Q: Which surface of the target does the binder cover?

A: The target is an echinoidin-like protein from Haliotis, possibly a single domain of it. A minibinder lays its first helix across a target helix and neighboring loops, where nonpolar side chains mingle with acidic ones. All structures and binding effects here are computed, not measured in a laboratory.

Q: Here is the target: MHTTHLSCSHCTGRMAATRLSLLYRMAWCAVLVATASAICPNGFVRHDDSCYKVFLIPTTWPEAIIFCEAFGAKLAEISTASEQHFLESYLATLKSSVNTIDVWIGGSDLIAEGNFMWSWSGDPIVYSNWVPGEPNSLGDEDCMALFTSRNFMWNNAPCETNQMFLCEIPGSAYQGSAIIG

And here is the starting binder: NKESKLKALSILLMYYDHKMDRLLDKMAKNEGTEEYKKLKEEYDAALDKLMEAFKEYIKVYNQ

Backbone model:
Amino acid sequence: MHTTHLSCSHCTGRMAATRLSLLYRMAWCAVLVATASAICPNGFVRHDDSCYKVFLIPTTWPEAIIFCEAFGAKLAEISTASEQHFLESYLATLKSSVNTIDVWIGGSDLIAEGNFMWSWSGDPIVYSNWVPGEPNSLGDEDCMALFTSRNFMWNNAPCETNQMFLCEIPGSAYQGSAIIG
Amino acid sequence: NKESKLKALSILLMYYDHKMDRLLDKMAKNEGTEEYKKLKEEYDAALDKLMEAFKEYIKVYNQ
């Protein structure tokens, strides 16, 4: 029987690589392909499993939360360098349209002063891209933004500042809760 | 959907609660000044926003 022995590099060999394990992985791949075919809503741009859109409407951080929710989105949470790099390229196409208005993202230190976390997920910040010397603990600068003049590195700012904002629709949100398996 | 709406409203509740705590600290430091009056107006506005978010949270939770 000529099976493709080109199994995925993360398949555990200790489990007997039986036909059951192969069938499970084939079914899993079919599920992932079906769910990965989701198309971003109008105006959103896809990167990996998420859809992104910057809104060029100067808005406070709490108002941006509600605006993103209206589109089934959240303020963007940037957890990888790949995600940051994509967003830098995406946002750079808009620089000629806006001067130096910065961009709200979904982090804050609202729970514990000086300890920034992602507000939607509740995750601690593991990957970071802070402007050197940031975050500073200067009083009322509790909300995170991308600093347009610093190649979209991260900064903290007063949450009542009117900024552009970046919404993200994560793959889990528009894939629904349906379990295929 | 319901879950994402409740999450967004929870973030707003935390935001306004935090803002009100900070305003109380500033008000205590500025008693008897013109700044106190402005801080009090900000506190009352934040309370209104908190109550609005809380009412919406309950409404969505009961759907």

Each candidate alters the baseline, the best binder so far. The first replacement is R22->K. Binder R22 forms salt bridges with target E113, D140 and D142 and a hydrogen bond to the G139 backbone. What consequence does this have for binding?

A: Essentially none is predicted, so the baseline stays. Lysine loses the backbone bond but keeps the salt bridges, suggesting that positive charge is what matters beside this acidic cluster.

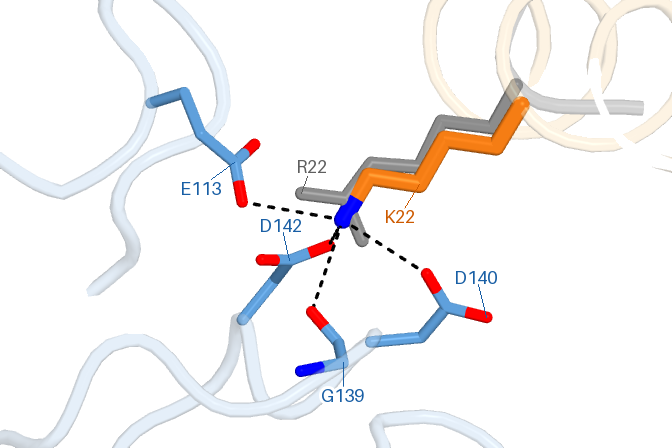
R22->K beside target E113, G139, D140 and D142, with the old side chain gray, the new one orange and target residues blue. Here and below, any dashes link polar atoms that lie close in one sampled model; only those that persist from model to model count as bonds in the text.

Q: Binder K7 lies against target W120 and hydrogen-bonds to its backbone, while binder H18 touches target L110 and hydrogen-bonds to D142. Would K7->W with H18->M strengthen the grip?

A: No, the predicted grip weakens, and the pair is dropped. No reliable pose emerges. Lost hydrogen bonds could be responsible, but neither replacement can be singled out.

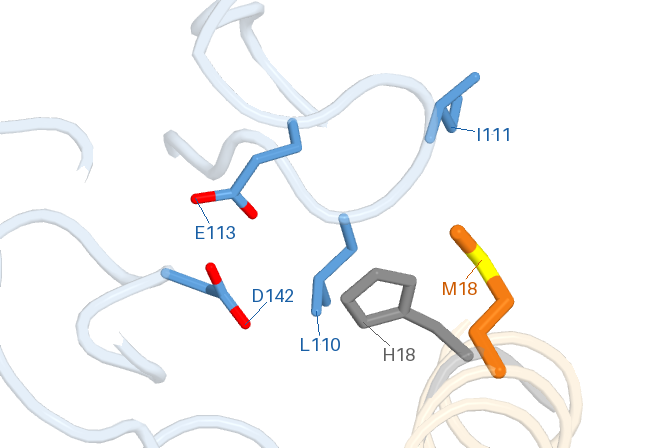
H18->M near target L110, I111, E113 and D142.

Q: Binder A8 rests against target E69. Should A8->G go into affinity maturation?

A: No, it is predicted to undermine binding, and the pose is uncertain. Glycine removes the methyl group and tends to loosen helices; either effect could matter.

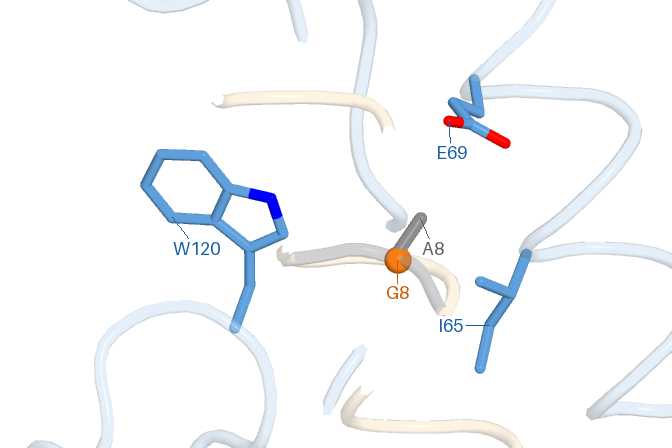
A8->G near target I65, E69 and W120.

Q: Binder I11 nestles among target W61, I65, S119 and W120. Is the I11->M variant a weaker or stronger partner?

A: Weaker, by prediction, so I11 stays. With no dependable pose, one can only infer that flexible methionine fits this largely nonpolar hollow less well than branched isoleucine.

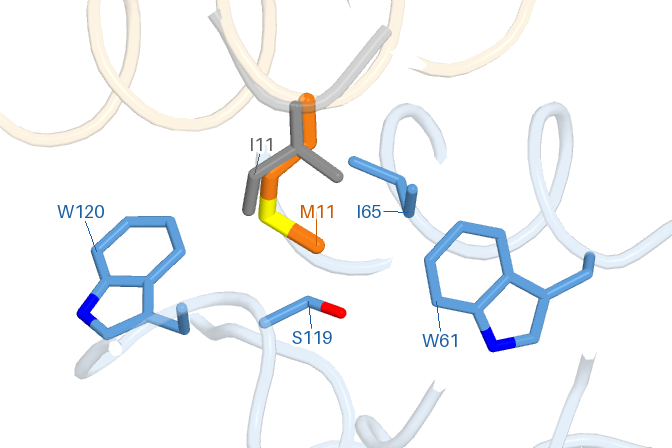
I11->M among target W61, I65, S119 and W120.

Q: Binder S4 hydrogen-bonds to target E69 and touches W120. Binder Y15 lies on target W61, P62, L110 and C159 and hydrogen-bonds to E160. If we introduce S4->Y and Y15->V, should we expect improvement?

A: No, expect a decline; both are left out. The binder's placement is unresolved. Valine lacks tyrosine's broad ring and hydroxyl, a plausible cost, though the replacement at position 4 may contribute.

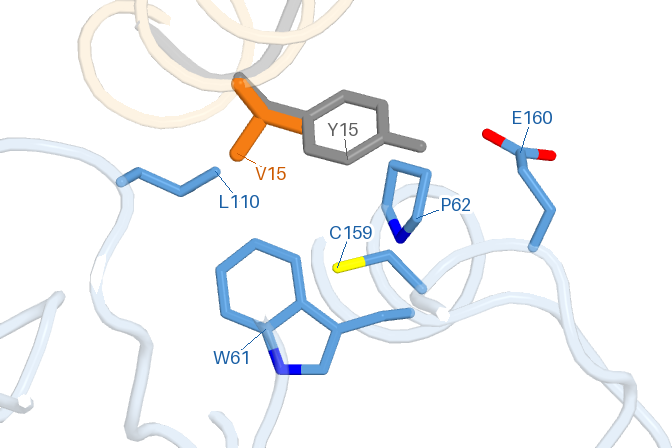
Y15->V near target W61, P62, L110, C159 and E160, with the variant laid onto the earlier design's pose.

Q: Besides S4 against target E69 and W120, the binder has L12 against target P62 and I66. Does S4->W with L12->I bring stronger binding than the baseline's?

A: Yes, stronger binding is predicted, and both enter the baseline. W4 gives up the E69 hydrogen bond but spreads over target G72, A73, W120, P170 and A173. I12 keeps leucine's contacts and adds target I65. More buried nonpolar surface probably helps, though this pair does not show each replacement's share.

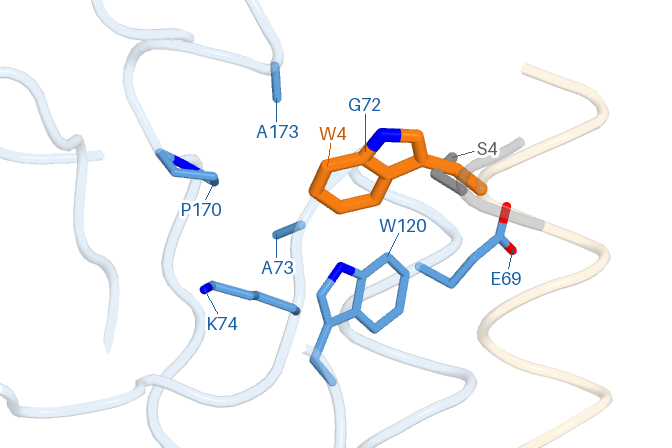
S4->W among target E69, G72, A73, K74, W120, P170 and A173.

Q: With binder W4 covering that patch, what consequence does W4->Q have?

A: Computed binding becomes weaker, so W4 remains. Glutamine touches target G72 and W120 and hydrogen-bonds to the G72 backbone, but loses A73, P170 and A173. A polar amide seems a poor substitute for nonpolar cover here.

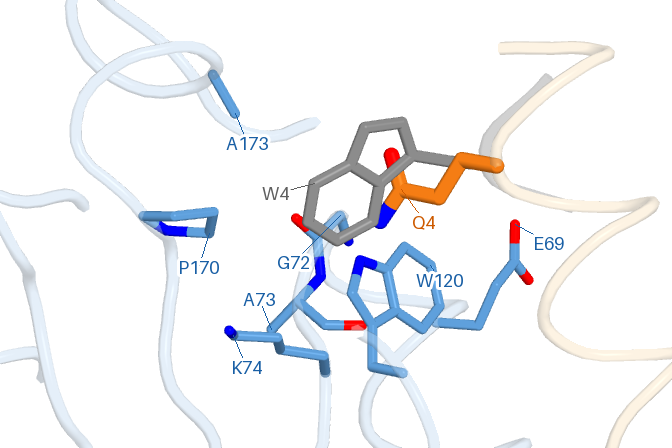
W4->Q among target E69, G72, A73, K74, W120, P170 and A173.

Q: Binder M14 leans on target I111. Would M14->I strengthen the grip?

A: No, predicted binding stays roughly where it is, and M14 is kept. Isoleucine only grazes target L110 and I111, so close packing here may contribute little.

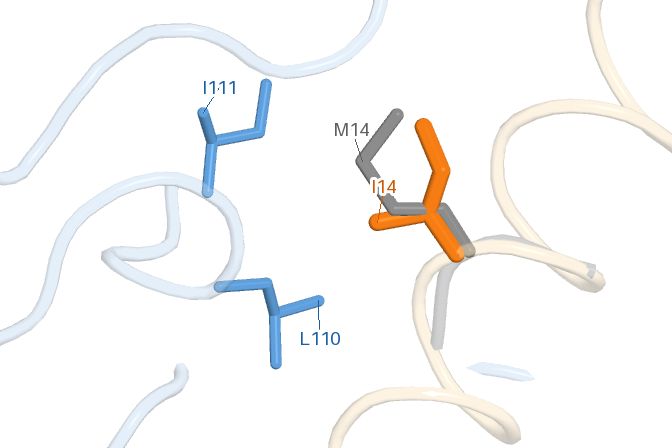
M14->I beside target L110 and I111.

Q: Binder K5 touches target E69, and K7 has its packing and backbone bond with target W120. Should K5->Y and K7->M go into maturation?

A: No, they are predicted to undermine binding severely, and no trustworthy pose emerges. The pair removes positive charge near an acidic surface along with K7's hydrogen-bonding group, but the blame cannot be divided.

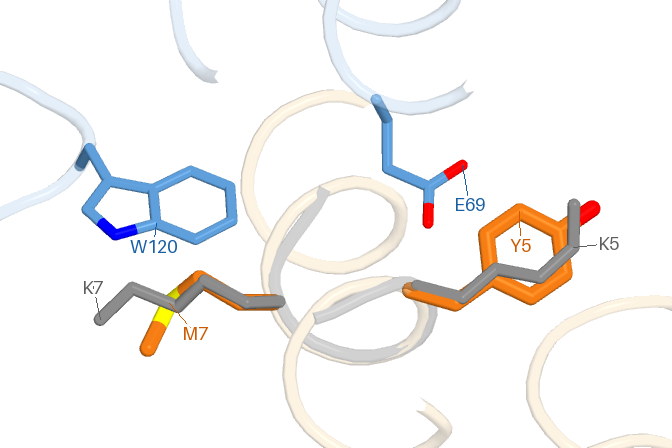
K5->Y and K7->M near target E69 and W120.

Q: In this baseline, binder R22 forms salt bridges with target E113 and D142, and touches G139 and bonds to its backbone. Is R22->W a weaker or stronger partner?

A: Much weaker, the prediction says, so it is discarded. The pose is uncertain, but since lysine is tolerated, the likely problem is a bulky, uncharged ring facing carboxylates.

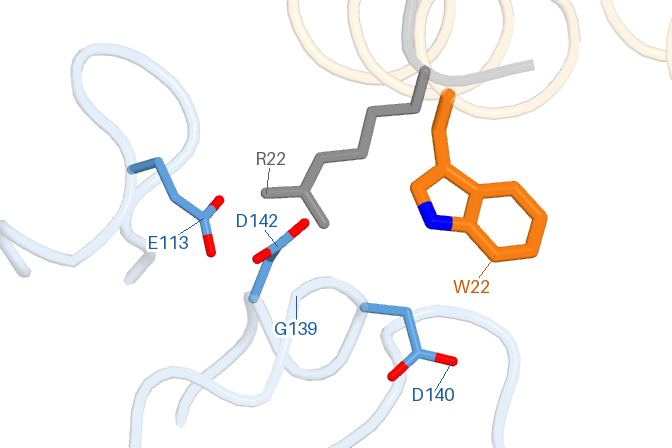
R22->W beside target E113, G139, D140 and D142.

Q: Binder H18 now just rests against target L110. If we introduce H18->R, should the binder improve?

A: Yes, improvement is expected, and R18 joins the baseline. It forms salt bridges with target D109 and D142, hydrogen-bonds to the D109 backbone and lies along D109, L110 and E113. Its reach and charge appear to suit this acidic region, even though binder Y15 loses contact with target W61.

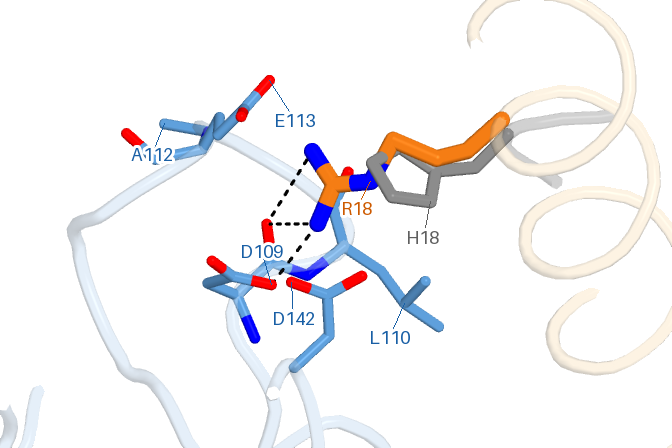
H18->R among target D109, L110, A112, E113 and D142.

Q: Binder I11 currently contacts target W61, S119 and W120. Does I11->V give stronger binding?

A: No, modelled binding weakens sharply, and I11 stays. Valine touches target W61, I65 and S119 but not W120, and binder M14 loses contact with target L110. As methionine also fares worse, the hollow seems to need both isoleucine's length and its shape.

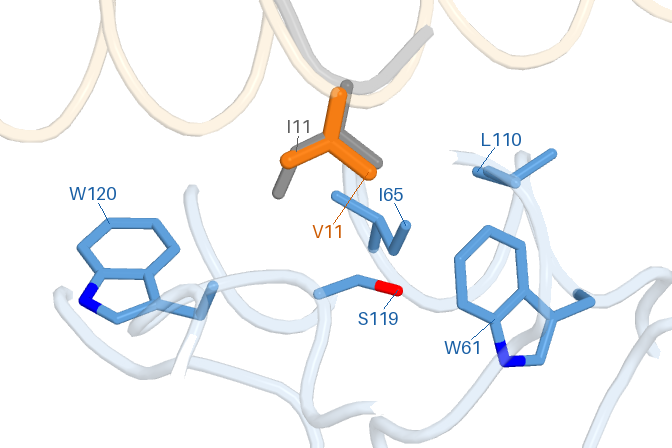
I11->V among target W61, I65, L110, S119 and W120.

Q: Binder K7 still lies on target W120 and bonds to its backbone. What consequence does K7->V alone have?

A: Predicted binding becomes far weaker, so K7 is retained. There is no reliable pose to inspect, but short, nonpolar valine cannot offer lysine's reach or amino group. This may also bear on the earlier pairs that replace K7.

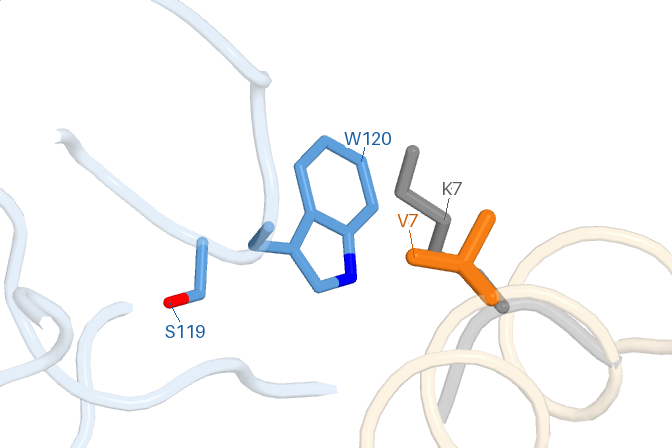
K7->V near target S119 and W120.

Q: Binder R18 pairs with target D109 and D142 and touches L110 and E113. Would R18->L strengthen the grip?

A: No, the modelled grip weakens, and R18 stays. Leucine touches only target L110, as histidine does, and binder M14 loses its own L110 contact. Arginine's advantage therefore probably lies in its salt bridges and hydrogen bond.

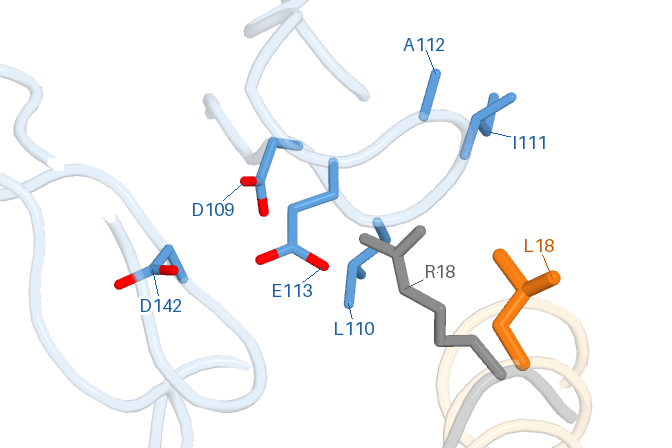
R18->L among target D109, L110, I111, A112, E113 and D142.

Q: Binder K19 forms a salt bridge with target E160. Should K19->R go into maturation?

A: Yes, it is predicted to boost binding and enters the baseline. Arginine lies against E160 without the salt bridge, while binder Y16 gains contact with target P62. That extra packing may help, but the contacts do not clearly explain the gain.

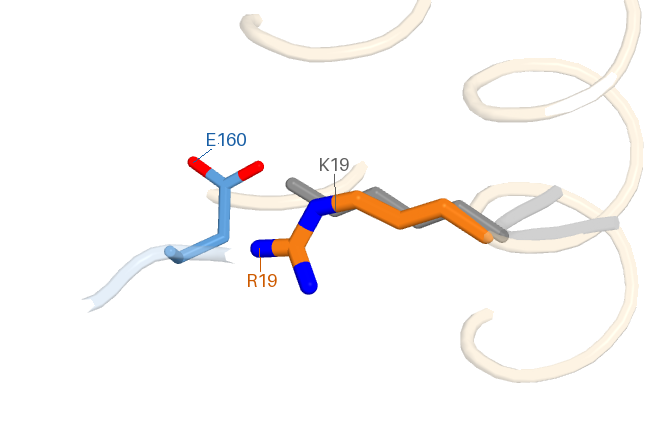
K19->R beside target E160.

Q: Binder W4 covers target G72, A73, W120, P170 and A173. Is W4->M a weaker or stronger partner?

A: Apparently neither, as computed, so W4 remains. Methionine keeps G72, A73 and W120 and loses the rest. Taken with glutamine's decline, this suggests that a sizeable nonpolar side chain matters more than an aromatic ring.

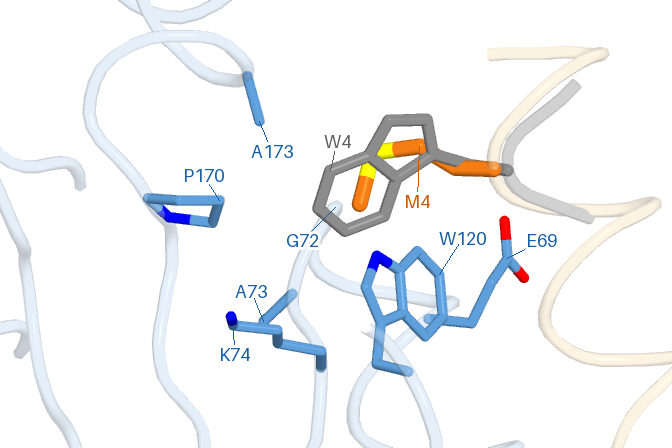
W4->M among target E69, G72, A73, K74, W120, P170 and A173.

Q: Binder I12 sits on target P62, I65 and I66. If we introduce I12->E, should we expect improvement?

A: No, expect a steep decline; I12 stays. Glutamate finds no stable contact and the binder shifts. Binder A8 loses target W120, binder M14 loses target I111, and binder R22 loses its salt bridge to target E113. Burying a charge against this nonpolar patch is probably too costly.

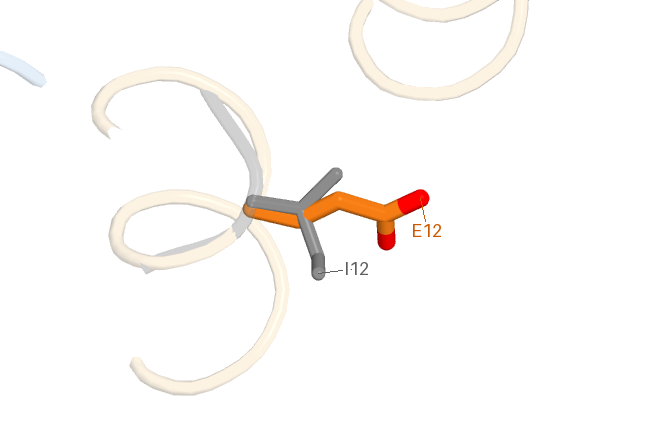
I12->E with the old binder laid onto the new pose, where no target residue is close enough to be drawn.

Q: Which design is best overall?

A: The baseline carrying S4->W, L12->I, H18->R and K19->R. It has a confidently modelled interface and is predicted to bind far better than the start.

Its sequence is: NKEWKLKALSIILMYYDRRMDRLLDKMAKNEGTEEYKKLKEEYDAALDKLMEAFKEYIKVYNQ

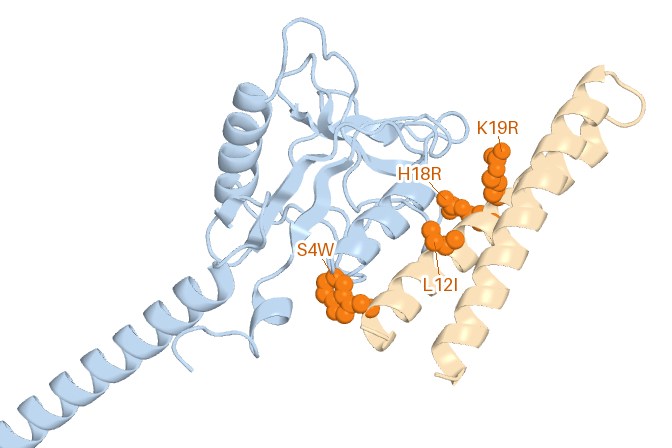
The whole final complex, with the target pale blue, the binder pale orange and side chains that differ from the start as orange spheres.

Q: What does this target want from a binder?

A: The predictions favor a helix that is nonpolar along one stretch and positively charged further on. Binder position 4 suits tryptophan or methionine over target G72, A73 and W120. Position 11 favors isoleucine among target W61, I65 and W120, and position 12 suits a nonpolar residue such as isoleucine on target P62, I65 and I66. Alongside them, the predictions favor lysine at 7, reaching the target's W120 backbone, and alanine at 8. Binder Y15 spans target P62, L110, C159 and E160, though it is never replaced alone, while position 14 accepts methionine or isoleucine.

Toward the target's acidic residues, they favor arginine at binder position 18 for D109 and D142, arginine at 19 beside E160, and arginine or lysine at 22 for E113, D140 and D142. They argue against glutamine at 4, valine at 7, glycine at 8, valine or methionine at 11, a negative charge at 12, and nonpolar side chains in place of the positive charges at 18 and 22.